Minibinder variants against a DUF985 domain-containing protein

The target was a DUF985 domain-containing protein.

Target sequence: MNRADVLKKEYNLEKHPEGGWFVEVYTAPFEKEGRPLAGSIYFLLDMGELSHFHQIDCDEIWYFHEGCGMKVTMLTDTGKEELLLGNNLEKGQRAMVLIPKGAIFAAENLAADGFTFVSCATTPNFTYDGFRLVEKAEIREKFPEIAGDIEYLAY

Starting minibinder: MAKTKNEMYEEIADEHEELYFKLQRLKAAGGGARRRARRAFAAQARILERLFRALNRRFPARRPTTHELSFRADVRKVLG

Computed backbone of the complex, before any changes:
């Protein structure tokens, strides 16, 4: 059993509709305006998988644990940004990255044959009401100049 | 050969992805298109219901998964 399969089993990860594997590990007991202040998950992106372009209504912080590392591609009003999550500082990787509320974002492993295991935290707590998947058609419409380069990250 | 737990999770995730797209289309729909979008959501929800039942029969657990709870909440909000 390879390392990614061990992690899926040991943490009881389930497949996420955006892609990748996750489990909820924390929901804050304190609320603001009826919404818990924070929540967190484990997240694993296996070989050949993508976290496809999606948008959420809260900030999300990703914390690197192990594996080959990830590239997070974000789309905002100012265009495309790429964040490198991992432990190779010389290549510009960081152990923690922030995805601000409202960004359209996707993730992929930095090595074609690798996996990456992380924690993700949201503030306020994630809800599926605030979650949407972003399709290729929307990418083409909203970001036509770069769509050919990035639409593979969308459903 | 029988599907593994992870293979069943992957099938569920694929159909759940489709449910989210149908929900997004329903939220955007107006007039007569809304009724059609609601029927499409309901049909997709029945597919997921069968998959969760199959998962739970093969791999019983003390508690529903987060995905199953989220699915049931969305169904309740949309269909009652």
């Amino acid at each position: 059993m390879n390392r990614a399969d061990v992690l899926k089993k040991e943490y009881n990860l389930e497949k996420h509709p955006e892609g990748g594997w996750f489990v909820e590990v924390y929901t804050a007991p304190f609320e603001k305006e009826g919404r818990p202040l924070a929540g967190s998950i484990y997240f694993l992106l296996d070989m050949g998988e993508l976290s496809h372009f999606h948008q959420i209504d809260c900030d999300e912080i990703w914390y690197f644990h192990e594996g080959c590392g990830m590239k997070v591609t974000m789309l905002t009003d100012t265009g495309k940004e790429e964040l490198l999550l991992g432990n190779n500082l010389e290549k510009g990787q960081r152990a923690m990255v922030l995805i601000p509320k409202g960004a359209i974002f996707a993730a992929e492993n930095l090595a074609a044959d690798g996996f990456t295991f992380v924690s993700c935290a949201t503030t306020p707590n994630f809800t599926y009401d605030g979650f949407r998947l972003v399709e290729k058609a929307e990418i083409r419409e909203k970001f036509p100049e770069i769509a050919g380069d990035i639409e593979y990250l969308a459903y | 050969m029988a599907k593994t737990k992870n293979e069943m999770y992957e099938e569920i995730a694929d159909e759940h992805e489709e449910l989210y797209f149908k929900l997004q289309r329903l939220k955007a729909a107006g007039g007569g298109a809304r009724r059609r979008a609601r029927r499409a959501f309901a049909a997709q929800a029945r597919i997921l219901e069968r998959l969760f039942r199959a998962l739970n029969r093969r791999f019983p657990a003390r508690r529903p998964t987060t995905h199953e709870l989220s699915f049931r909440a969305d169904v309740r909000k949309v269909l009652g």

All structures and binding outcomes described here were predicted by computation, and none was measured.

The first step was p.His16Met in binder helix 1, where the histidine lay against target Pro17. The variant ranked lower than the start. It could not be placed reliably on the target, so no contacts explained the drop.

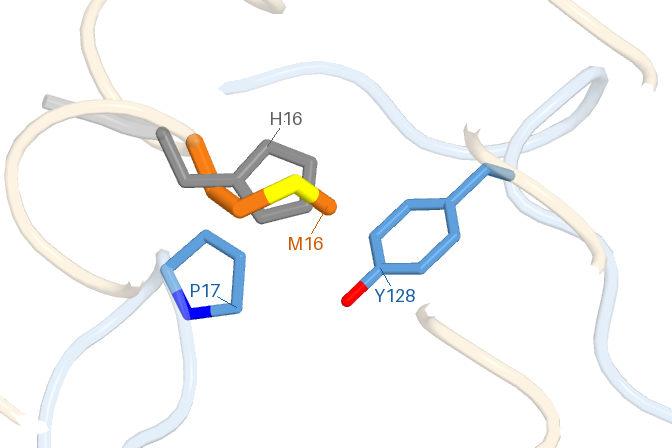
Close-up of p.His16Met with target Pro17 and Tyr128, showing the old side chain in gray, the new one in orange and target residues in blue. Dashes in these pictures mark polar contacts in a single prediction; the text follows the consensus of the predictions, so the two can differ.

Step 2, p.Phe21Leu, replaced a helix 1 ring that touched target Leu133, Glu135 and Tyr155. The predicted effect was negative, and the binding mode was uncertain. Leucine may have been too small to span that patch.

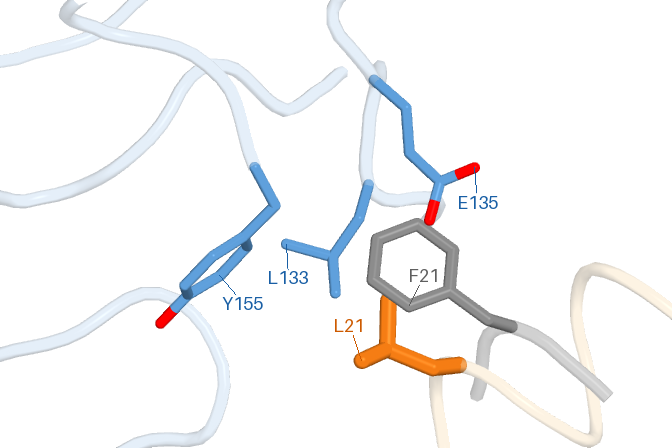
The p.Phe21Leu site with target Leu133, Glu135 and Tyr155.

Step 3 was p.Tyr9His, at a helix 1 tyrosine resting on target Glu14 and Trp21. It underperformed the start in silico and gave no dependable complex. The smaller, more polar ring was perhaps a poorer partner for the tryptophan.

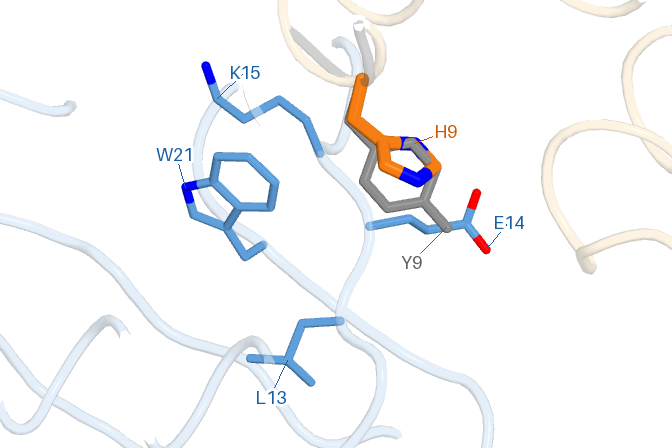
The p.Tyr9His variant laid onto the earlier pose, with target Leu13, Glu14, Lys15 and Trp21.

Step 4 combined p.His16Asp + p.Phe21Ala + p.Gln24Arg + p.His67Tyr. Binder His16 and Phe21 had the contacts given above, while Gln24 touched target Arg132 and hydrogen-bonded to the Leu133 backbone. In helix 3, His67 hydrogen-bonded to target Glu14 and the Lys15 backbone, beside target His16, Pro17 and Phe22. Predicted binding was weaker, so the start was retained. No reliable arrangement emerged, and the loss could not be assigned to one replacement.

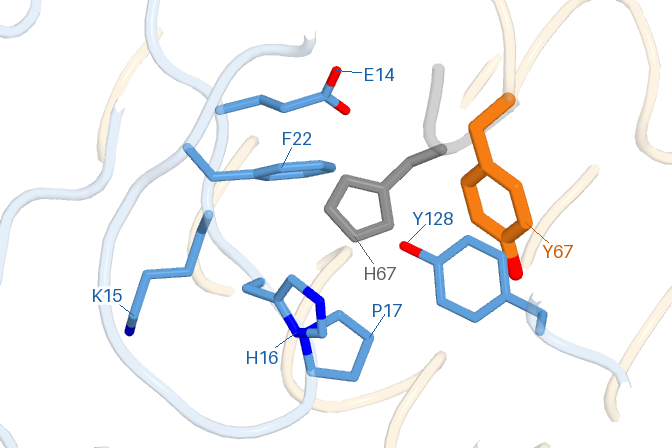
Overlay of p.His67Tyr on the earlier pose, with target Glu14, Lys15, Phe22 and Tyr128.

Step 5 was p.Asn6Tyr + p.Ala13Asp + p.Ser70Leu + p.Lys77Tyr. In helix 1, Asn6 touched target Trp21 and Ala13 touched target Lys15. In helix 3, Ser70 met target Tyr128 and Lys77 formed a salt bridge with target Asp129. The combination ranked lower than the start. Its placement was uncertain, and losing the salt bridge was only one possible cause.

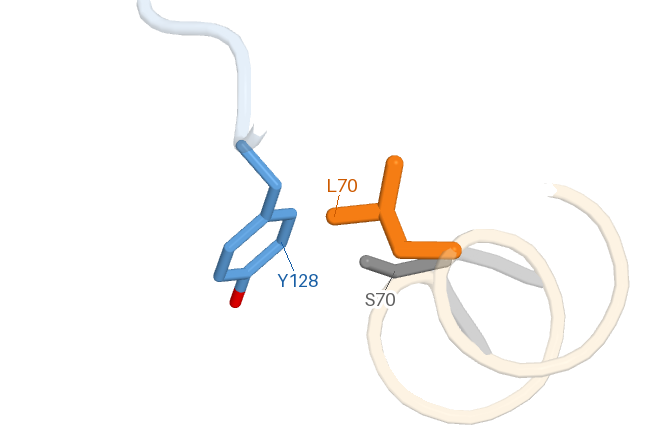
Overlay of p.Ser70Leu on the earlier pose, with target Tyr128.

Step 6, p.His67Gln, changed only the helix 3 histidine bonded to target Glu14 and Lys15. The predicted effect was strongly positive, and this became the best design so far. Gln67 hydrogen-bonded to target Tyr128, held Glu14 through its own backbone, and still touched target Pro17 and Phe22, although binder Thr65 lost its hydrogen bond to Glu14. The flexible amide probably reached polar partners that the rigid ring could not.

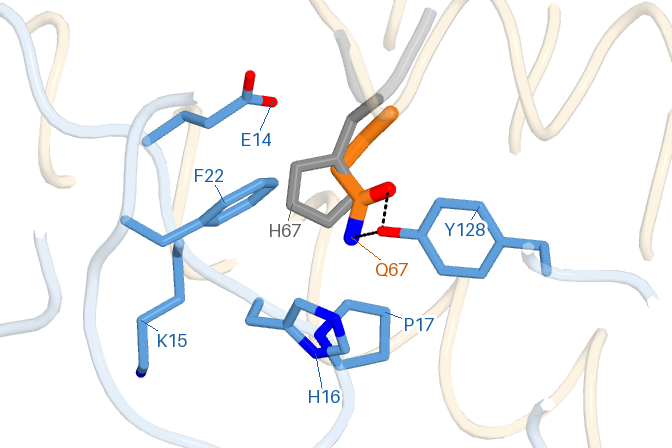
The p.His67Gln site with target Glu14, Pro17, Phe22 and Tyr128.

Step 7 added p.Glu17Ala in helix 1, where the glutamate touched target Tyr155. It outperformed the best design so far in silico and was carried forward with Gln67. Ala17 touched both Tyr155 and Pro17 of the target. A methyl group likely suited these rings better than a charge that is costly to shield from water.

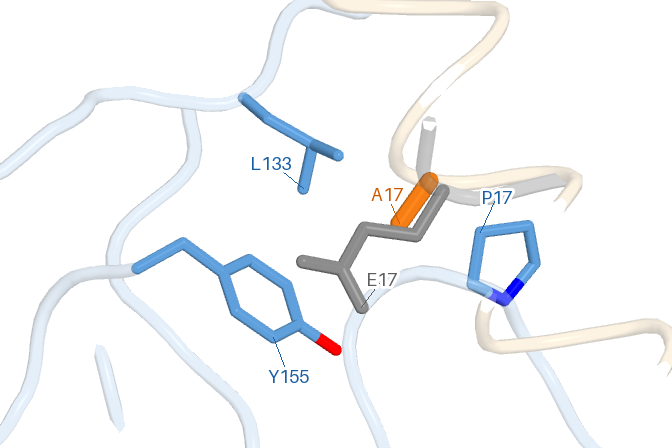
The p.Glu17Ala site with target Pro17, Leu133 and Tyr155.

Step 8, p.Tyr9Arg, returned to the tyrosine lying on target Glu14 and Trp21. Predicted binding was much weaker. Arg9 hydrogen-bonded to the backbone of target Leu13 but made neither earlier contact. Together with the histidine result, this suggested that the site favored a large aromatic face.

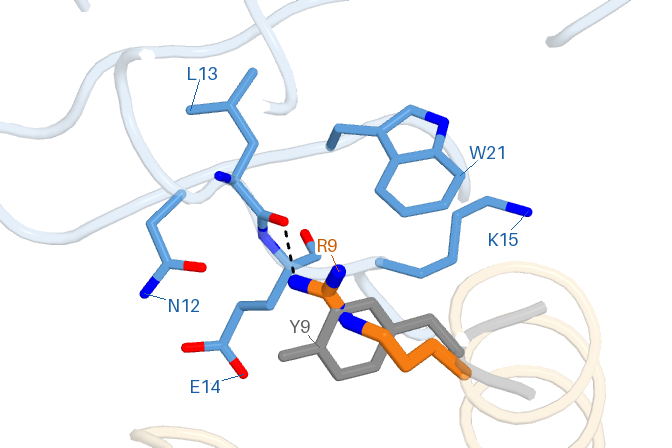
The p.Tyr9Arg site with target Leu13, Glu14 and Trp21.

Step 9 was p.Tyr20Trp + p.Phe21Tyr + p.Gln24Phe + p.Gln67Phe. In helix 1, Tyr20 touched target Pro17, Tyr128 and Phe131, while Phe21 and Gln24 met the target around Leu133. Binder Gln67 linked target Glu14 and Tyr128. The set was predicted to be severely damaging and yielded no trustworthy complex. Added bulk or the loss of the glutamines' hydrogen bonds could have been responsible.

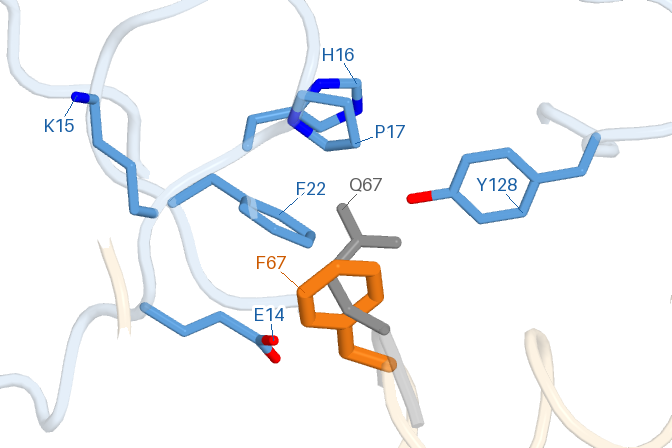
Overlay of p.Gln67Phe on the earlier pose, with target Glu14, Pro17, Phe22 and Tyr128.

Step 10 combined p.Glu10Leu + p.Ala13Met + p.Arg25Trp + p.Ser70Lys. Helix 1 residues Glu10 and Arg25 formed salt bridges with target Lys15 and Glu135, respectively, and binder Ala13 and Ser70 touched target Lys15 and Tyr128. The variant ranked far lower, with no settled position on the target. Removing both bridges while enlarging two small residues may have disrupted the fit.

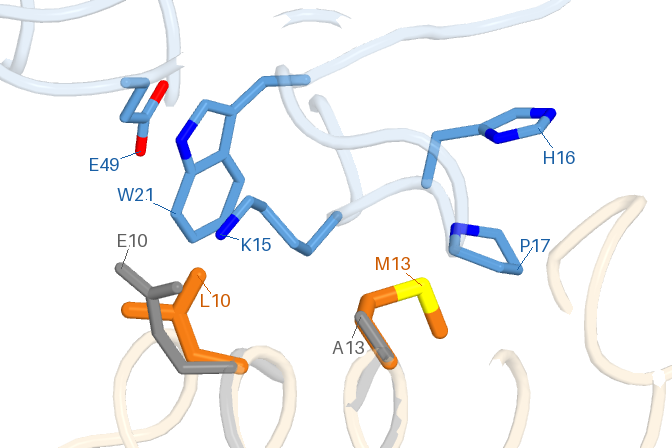
Overlay of p.Glu10Leu + p.Ala13Met on the earlier pose, with target Lys15, His16, Pro17 and Trp21.

Step 11 was p.Tyr20Met + p.Arg25His + p.Thr65His + p.Ser70Leu. Binder loop residue Thr65 touched target Glu14, and the other three had the contacts already described. The predicted effect was negative. Met20 kept the tyrosine's partners and added target Leu133, and Leu70 still met target Tyr128. However, His25 had no stable partner, His65 only grazed target Glu14, and binder Gln67 no longer packed against that glutamate. These losses may have outweighed the added contact.

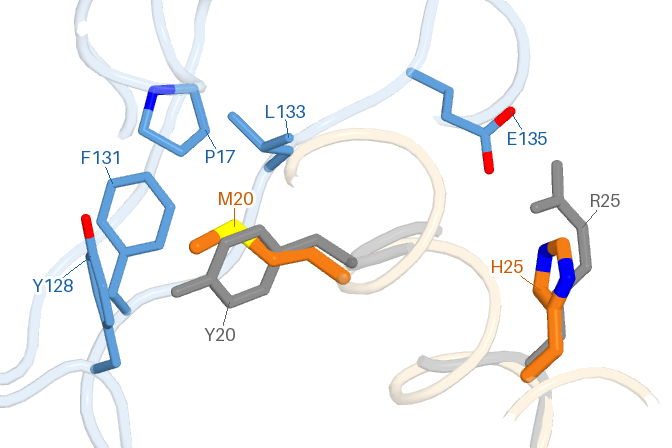
The p.Tyr20Met + p.Arg25His sites with target Pro17, Tyr128, Phe131, Leu133 and Glu135.

Step 12 combined p.His16Met + p.Tyr20Ala + p.Ser70His + p.Asp74Leu. Binder His16 and Tyr20 shared target Pro17, Tyr20 and Ser70 shared target Tyr128, and Asp74 in helix 3 had no consistent partner. The set was predicted to be advantageous and became the best design so far. Met16 touched target Pro17 and Tyr128, while Ala20 kept only Phe131. His70 hydrogen-bonded to target Glu24 and lay against Phe126 and Tyr128, and Leu74 met target Tyr128 and Asp129. Elsewhere, binder Tyr9 reached target Leu13, binder Ala13 reached target His16, and binder Lys27 bonded to the backbone of target Asp129.

Since p.His16Met alone had ranked lower, its value may have depended on its neighbors. Shrinking binder residue 20 possibly let the other side chains close around target Tyr128, but no replacement could be credited individually.

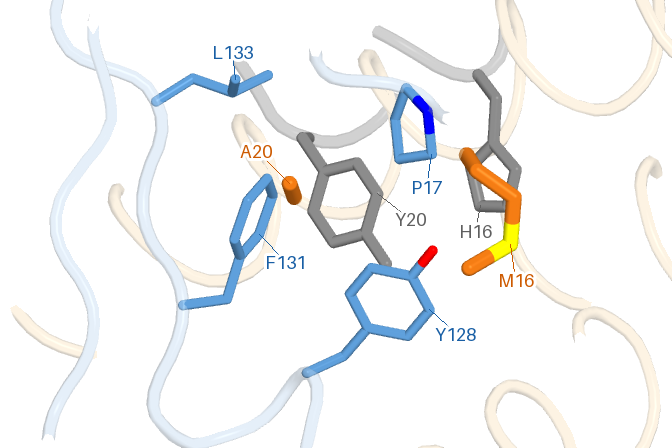
The p.Tyr20Ala + p.His16Met sites with target Pro17, Tyr128, Phe131 and Leu133.

Step 13 was p.Asn6Leu + p.Glu10Ala + p.Thr65Arg + p.Gln67Val. Binder Asn6, Glu10 and Thr65 met target Trp21, Lys15 and Glu14, respectively. Gln67 now hydrogen-bonded to target Glu14, Tyr128 and the Lys15 backbone, and touched Phe22. The variant underperformed in silico by a wide margin. Leu6 and Arg65 kept their partners, but Ala10 hardly reached target Lys15, and Val67 retained only its backbone bond to target Glu14. Valine was plausibly too short, though the other replacements may have contributed.

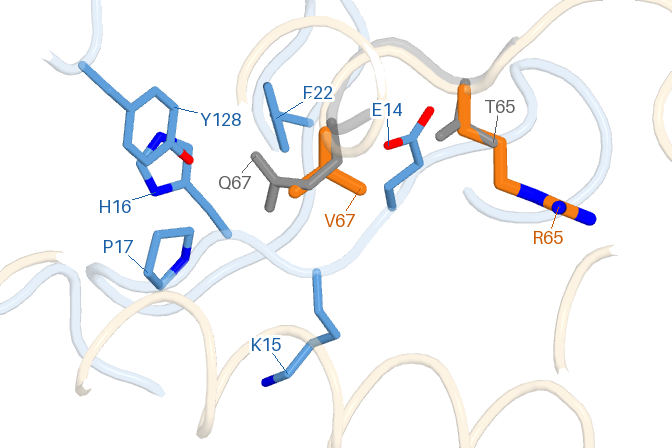
The p.Gln67Val + p.Thr65Arg sites with target Glu14, Lys15, Phe22 and Tyr128.

Step 14, p.Gln67Ile, replaced that same hydrogen-bonding glutamine on its own. Predicted binding was weaker. Ile67 kept its backbone bond to target Glu14 and still touched Phe22 and Tyr128, but the hydrogen bonds to target Lys15 and Tyr128 disappeared, as did the binder's contacts with target Leu13 and His16. Nonpolar packing apparently could not stand in for the amide.

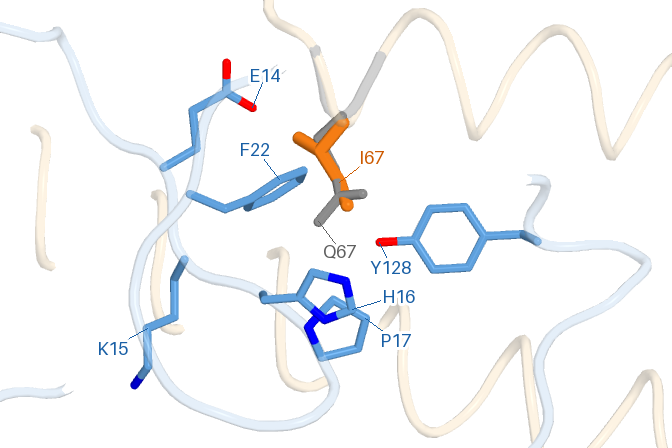
The p.Gln67Ile site with target Glu14, Lys15, Phe22 and Tyr128.

Step 15 was p.Glu10Val, at a glutamate that touched target Trp21 and formed a salt bridge with Lys15. The replacement was predicted to be tolerated, ranking about level, and was not carried forward. Val10 touched both residues, which suggested that packing here could suffice without the charge pair.

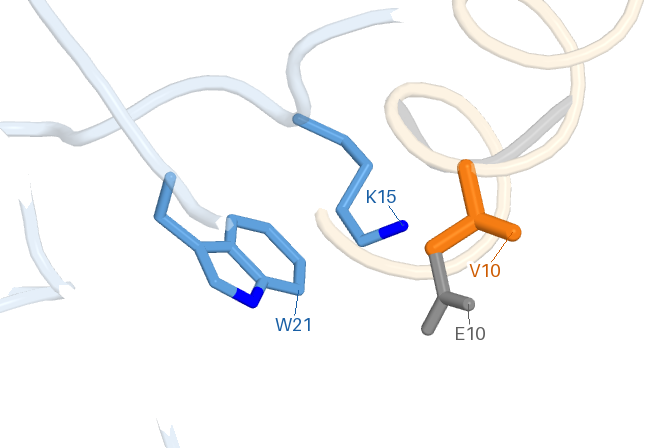
The p.Glu10Val site with target Lys15 and Trp21.

Step 16, p.Leu74Lys, changed the leucine resting on target Tyr128 and Asp129. It ranked lower than the best design so far. Lys74 still touched the tyrosine but formed no salt bridge with the aspartate, and helix 1 lost some packing against target Leu13, Lys15 and His16. Nonpolar cover for the tyrosine seemed more useful than a positive charge.

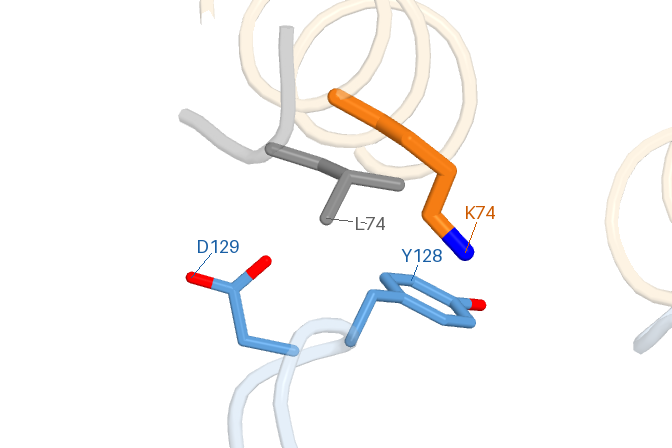
The p.Leu74Lys site with target Tyr128 and Asp129.

The best design overall came from step 12 and carried p.His16Met + p.Glu17Ala + p.Tyr20Ala + p.His67Gln + p.Ser70His + p.Asp74Leu. It ranked far higher than the start, and its interface was predicted with confidence.

Final sequence: MAKTKNEMYEEIADEMAELAFKLQRLKAAGGGARRRARRAFAAQARILERLFRALNRRFPARRPTTQELHFRALVRKVLG

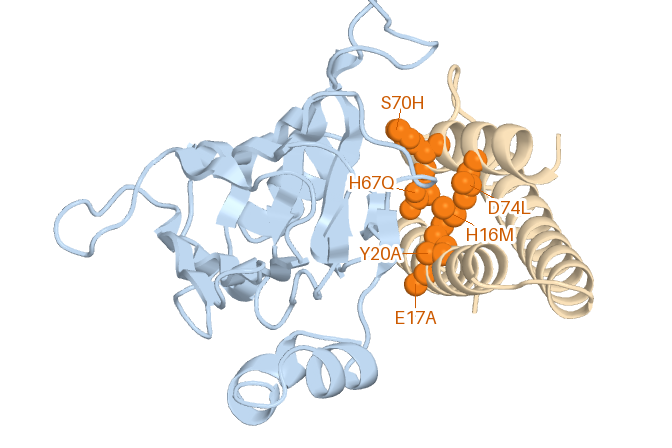
The whole final complex, with the target in pale blue, the binder in pale orange and side chains that differ from the start as orange spheres.

Against this target, the predictions most clearly favored glutamine at binder position 67, hydrogen-bonding to target Tyr128 and the Lys15 backbone. In helix 1 they favored tyrosine at 9 against target Trp21, phenylalanine at 21 against target Leu133 and Tyr155, and a small, uncharged alanine at 17. Binder Met16, Ala20, His70 and Leu74 were favored as a group around target Tyr128 and Phe131, while position 10 accepted glutamate or valine. The predictions argued against histidine or isoleucine at 67, histidine or arginine at 9, leucine at 21, glutamate at 17 and lysine at 74. Aromatic replacements and valine at 67 also fared poorly, though they were tried only alongside other changes.